The target is the B5 domain of the phenylalanine--tRNA ligase beta subunit from Mycoplasma mycoides subsp. mycoides SC.

Target sequence: KNKQSLEIKLNEINDLLGTNLTIKQIKSLFKHLDFKITNKDDLLDFQIDQNRIDITSKNDLCEEVARLYSYDKIDE

Starting minibinder: SFRERIKRTVEREIEEARAEFQAYVELLQRNLGLSEAEARRRAAMRYVHALKDLLTILRAKLAKSSDPEFAASLEREVERTLDEAIAELRRLAQ

Nothing here rests on binding measurements; every structure and outcome is a prediction.

The first mutant is Glu15Arg, on binder helix 1, where the glutamate makes no lasting contact with the target. Predicted binding holds, and the starting sequence remains the working design. The arginine finds no partner either, which probably explains why reversing the charge matters so little.

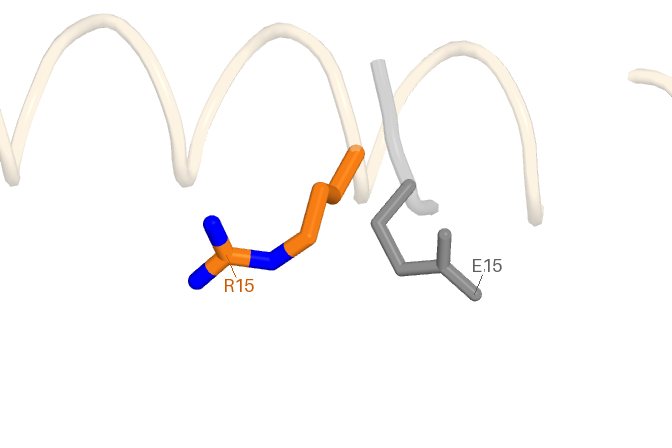
Glu15Arg, with the old side chain gray and the new one orange; target residues are blue in close-ups, but none is near enough to draw here. Here and below, any dashes link polar atoms that lie close in one sampled model; the text counts only contacts that most of the models share.

Lys61Gln changes a helix 2 lysine that hydrogen-bonds to the target backbone at Tyr71, Asp72 and Ile74. Relative to the working design, the swap is predicted to be detrimental to binding. Glutamine keeps only the contacts with Ile74, suggesting that a shorter, neutral side chain cannot serve several backbone carbonyls as lysine does.

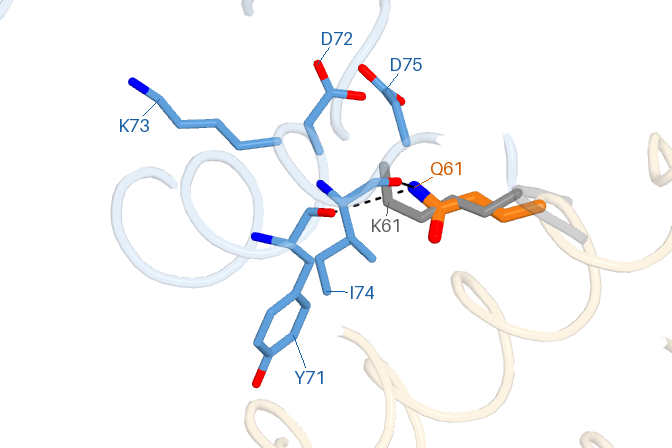
Lys61Gln beside target residues Tyr71 through Asp75.

Arg5Ile + Thr56Pro + Ile57Leu replaces residues that respectively bond to the backbone of target Asp75, touch His32 and Leu33, and lie against Leu68 and Tyr71. The modelled interaction suffers badly, and no reliable pose emerges. Proline may disrupt helix 2, though its effect is not isolated.

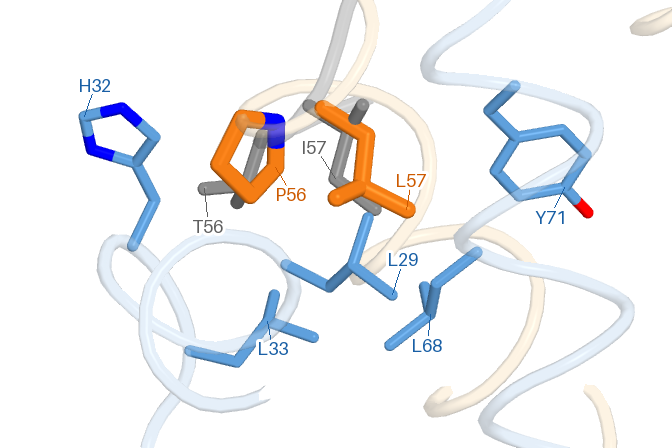
Thr56Pro and Ile57Leu laid onto the earlier pose, near target His32, Leu33, Leu68 and Tyr71.

In Tyr24Arg + His49Gln + Lys61Arg, the old tyrosine grazes target Asp54, the histidine rests on Asn51 and Arg52, and the lysine holds the backbone around Asp72. The mutant is predicted to perform far worse than the working design. It cannot be placed on the target with confidence, so there are no contacts to explain the loss.

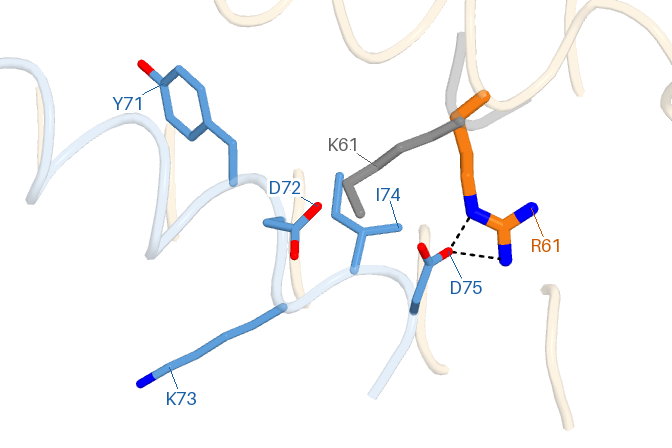
Lys61Arg with target residues Tyr71 through Asp75.

Ile6Phe + Met45Val + Lys61Tyr alters the same lysine and two marginal contacts, binder Ile6 with target Ile74 and binder Met45 with target Asn51. Modelled against the target, it shows about the same affinity and is not kept. The phenylalanine meets target Ile74, the valine covers Arg52 through Asp54, and the tyrosine leans on Asp75. This packing may offset the loss of the lysine's hydrogen bonds and of a salt bridge from binder Arg46 to target Asp54.

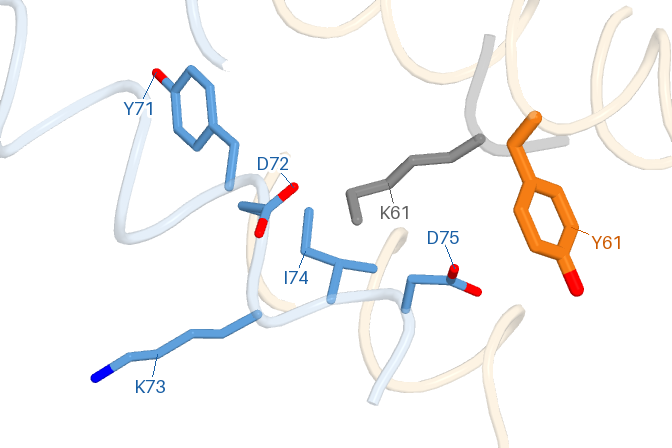
Lys61Tyr with target residues Tyr71 through Asp75.

Phe2Arg + His49Arg + Lys61Phe replaces a phenylalanine lying along target Ile74 through Glu76, the histidine beside target Arg52, and the backbone-binding lysine. Predicted binding worsens greatly, with no dependable pose. Repulsion between the new Arg49 and target Arg52 is one possible cause among the three swaps.

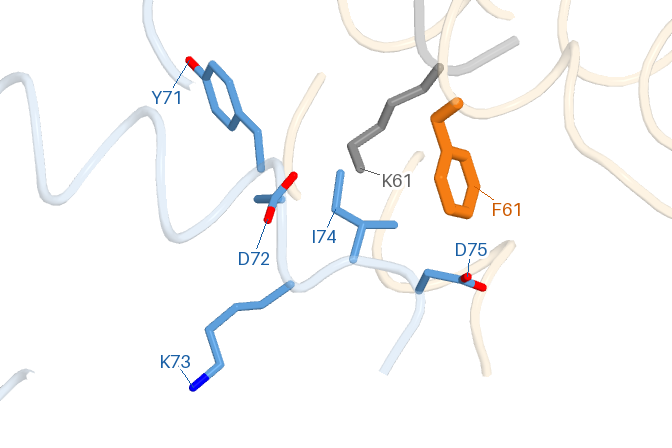
Lys61Phe with target residues Tyr71 through Asp75.

In Thr9Arg + Leu27Arg + Leu54Phe, binder Thr9 starts against target Tyr71 and Ile74, Leu27 has no steady partner, and Leu54 touches target Tyr71. The combination is predicted to be beneficial for binding and becomes the working design. Binder Arg9 lies against target Ile74, Arg27 just reaches target Glu63, and Phe54 spans target Tyr71 and Ile74, although binder Asp53 loses its salt bridge to target Arg52. A larger hydrophobic side chain and more positive charge near an acidic surface could both contribute.

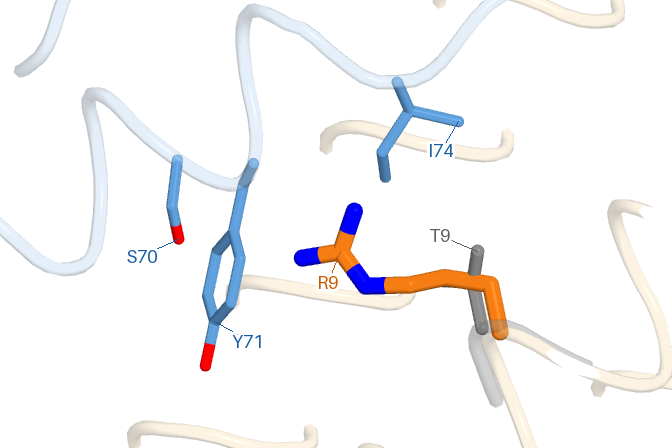
Thr9Arg near target Ser70, Tyr71 and Ile74.

Lys61Asn removes a lysine that now bonds to the backbone of target Asp72 and Ile74. The computed interaction suffers. Asparagine only brushes target Tyr71 and Ile74; like glutamine, it probably lacks the reach and charge to replace those bonds.

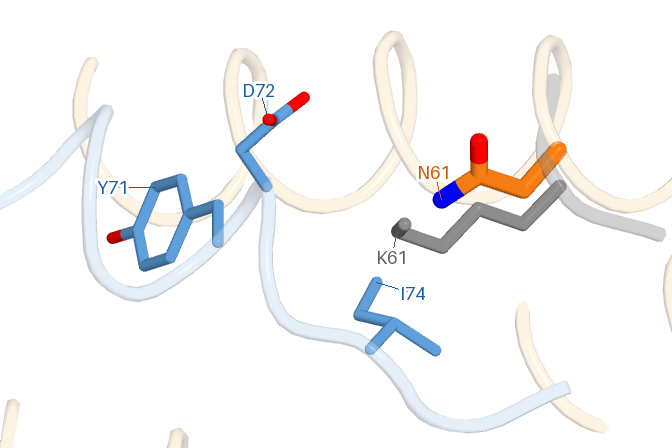
Lys61Asn near target Tyr71, Asp72 and Ile74.

Phe2Arg + Glu13Leu + His49Asn changes residues that respectively touch target Asp75 and Glu76, hydrogen-bond to Tyr71, and rest on Arg52. The mutant is predicted to perform worse than the working design. The arginine forms a salt bridge with target Asp75 and the asparagine stays against Arg52, but the leucine touches Tyr71 without a hydrogen bond. Binder Arg46 also loses contacts with target Asp54 and Asp60, so the polar losses may outweigh the new bridge.

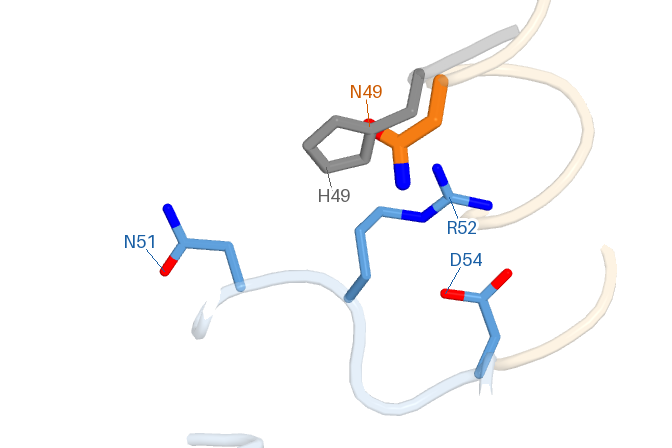
His49Asn near target Asn51, Arg52 and Asp54.

Arg5Ala + Tyr47Asn + Ile57Val shortens two side chains that skim target Asp75 and Arg67, and a third seated on Tyr71. The calculation gives a large loss in affinity. Only the valine keeps its target contact, while binder Met45 and Arg46 lose contacts with the target loop from Arg52 to Asp54. The larger residues may help seat the helices, but the contacts do not single out a cause.

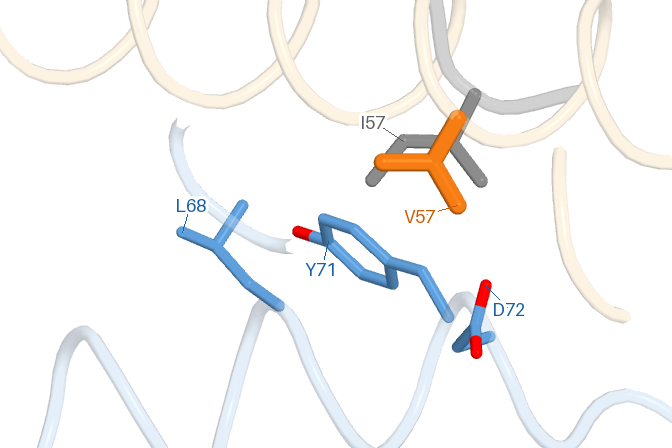
Ile57Val near target Leu68, Tyr71 and Asp72.

Ala50Gly removes one methyl group from a helix 2 residue that touches target Arg67 and hydrogen-bonds through its backbone to target Tyr71. Predicted binding worsens sharply. The glycine backbone bonds to Arg67 instead, and binder Arg46 loses its polar links to target Asp54. Alanine probably supplies both a close fit and helix stability that glycine cannot.

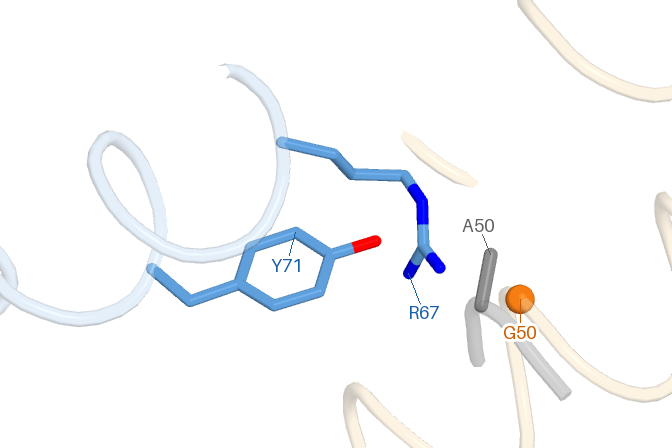
Ala50Gly with target Arg67 and Tyr71.

In Met45Gln + Asp53His + Ile57Val, the old methionine covers target Arg52 through Asp54, the aspartate touches Leu33, Leu68 and Tyr71 near the like-charged Glu64, and the isoleucine meets Tyr71. The set is predicted to be strongly detrimental to binding. The binder shifts, its glutamine has no steady contact, and its histidine and valine touch only Tyr71. A weaker hold on the target loop seems to outweigh any relief of charge repulsion.

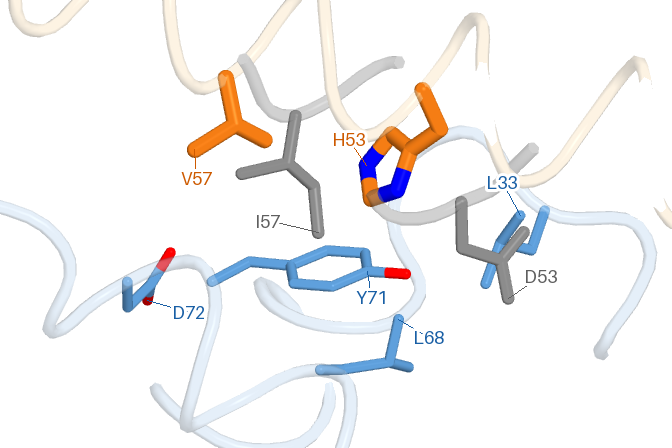
Asp53His and Ile57Val near target Leu33, Leu68, Tyr71 and Asp72.

Met45Tyr + His49Asp + Asp53Ile replaces that same methionine and aspartate, plus the histidine on target Arg52. The modelled interaction suffers heavily. The tyrosine bonds to target Asn51, the isoleucine touches Leu33 and Tyr71, and the new aspartate finds no partner. Salt bridges form elsewhere with target Arg67, but apparently cannot make up for contacts lost at the loop, including those of binder Arg46 with target Asp54 and nearby Asp60.

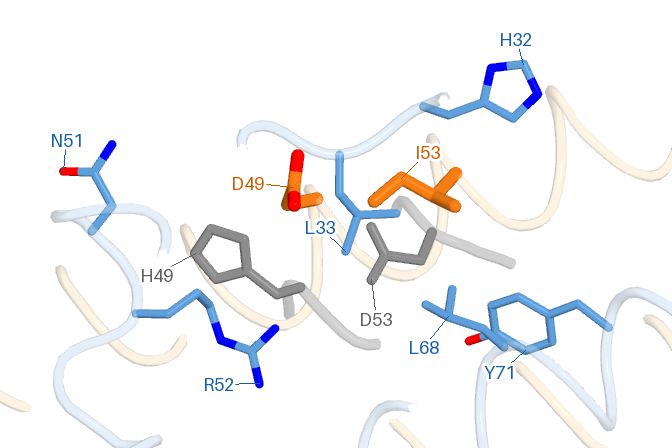
Asp53Ile and His49Asp near target Leu33, Asn51, Arg52 and Tyr71.

Glu13Tyr + Met45Leu + Thr56Asn changes the binder's partners for target Tyr71, the Arg52 loop and His32, respectively. The mutant is predicted to perform far worse than the working design. Without a trustworthy pose, the reason remains open.

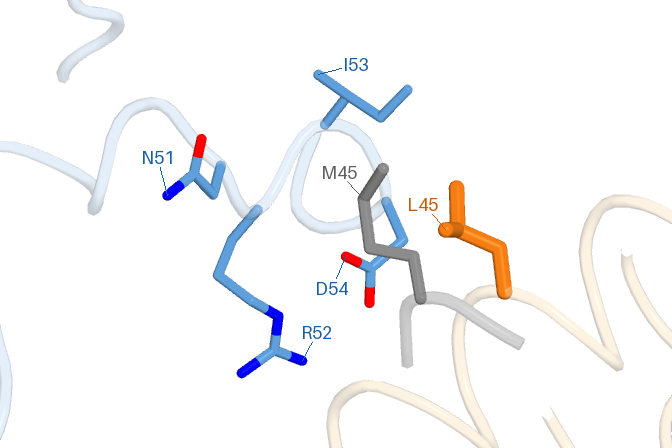
Met45Leu with target residues Asn51 through Asp54.

Phe2Arg alone replaces the ring lying against target Asp75 and Glu76. The result is a gain in computed affinity, and the swap joins the working design. Arginine forms a salt bridge with Asp75, while binder Ile6 gains contact with that aspartate and binder Arg9 bonds to target Ser70. A positive side chain appears to suit this acidic tail, so the earlier losses in mutants carrying it probably came from the accompanying swaps.

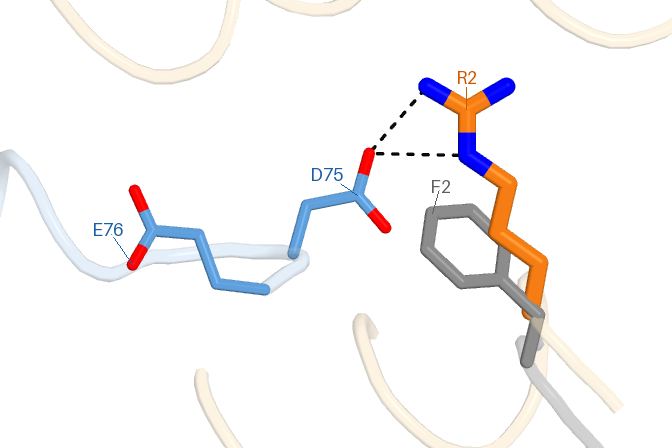
Phe2Arg beside target Asp75 and Glu76.

Glu13Leu alone changes the glutamate that both touches and hydrogen-bonds to target Tyr71. Predicted binding worsens. Leucine keeps the contact but cannot accept a hydrogen bond, which suggests that covering this tyrosine is not enough at position 13.

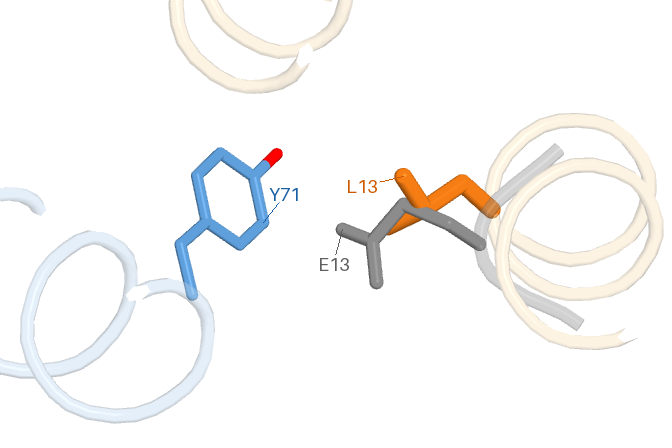
Glu13Leu beside target Tyr71.

Tyr24Arg alone replaces the helix 1 tyrosine at the edge of target Asp54. It is predicted to be neutral for binding and is not kept. Arginine forms a salt bridge with target Glu63, while binder Arg9 loses its side-chain bond to target Ser70, so gains and losses may cancel.

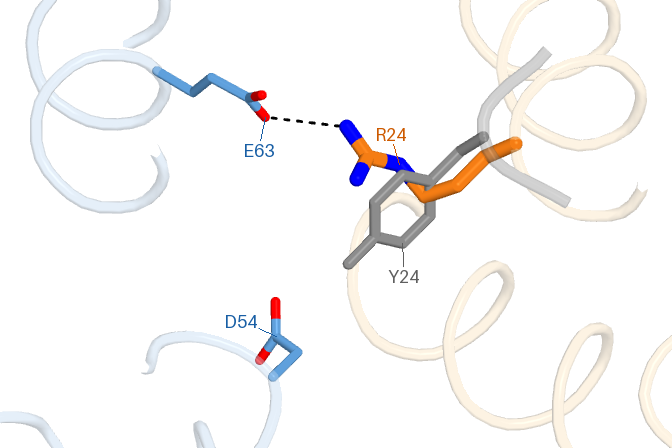
Tyr24Arg near target Asp54 and Glu63.

The best design carries Phe2Arg + Thr9Arg + Leu27Arg + Leu54Phe. It is predicted to bind far better than the start, with a confidently modelled interface.

Final sequence: SRRERIKRRVEREIEEARAEFQAYVERLQRNLGLSEAEARRRAAMRYVHALKDFLTILRAKLAKSSDPEFAASLEREVERTLDEAIAELRRLAQ

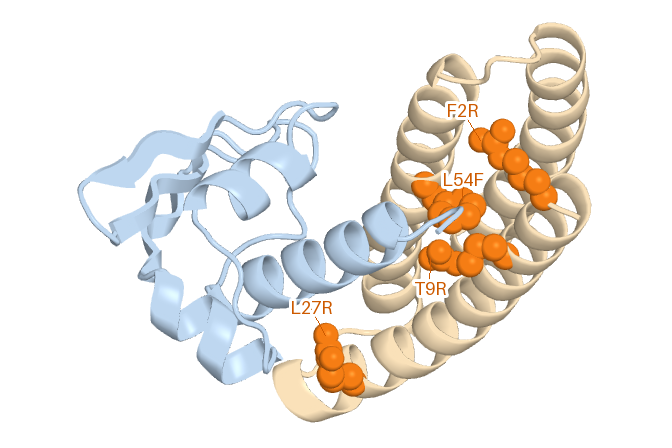
The final complex, with the target pale blue, the binder pale orange and side chains that differ from the start as orange spheres.

The predictions favor a binder that surrounds target Tyr71 and offers positive charge to the acidic residues on either side. Around the tyrosine, that means a hydrogen-bond acceptor at binder position 13, alanine at 50, and hydrophobic side chains such as Phe54 and Ile57. Binder Arg2 pairs with target Asp75, and Lys61 holds the nearby target backbone. Binder Arg9 and Arg27 reach target Ser70 and Glu63, though their benefit is shown only jointly with Phe54. At the target loop from Arg52 to Asp54, the favored arrangement keeps packing from binder Met45 and His49, with Arg46 bridging to target Asp54, Asp60 and Glu63.

The predictions argue against glycine at binder position 50, leucine at 13 and neutral amides at 61. Less directly, they also disfavor proline within helix 2 and combinations that pull Arg46 away from its partners. A new salt bridge does not guarantee better predicted binding, especially when existing contacts are lost along with it.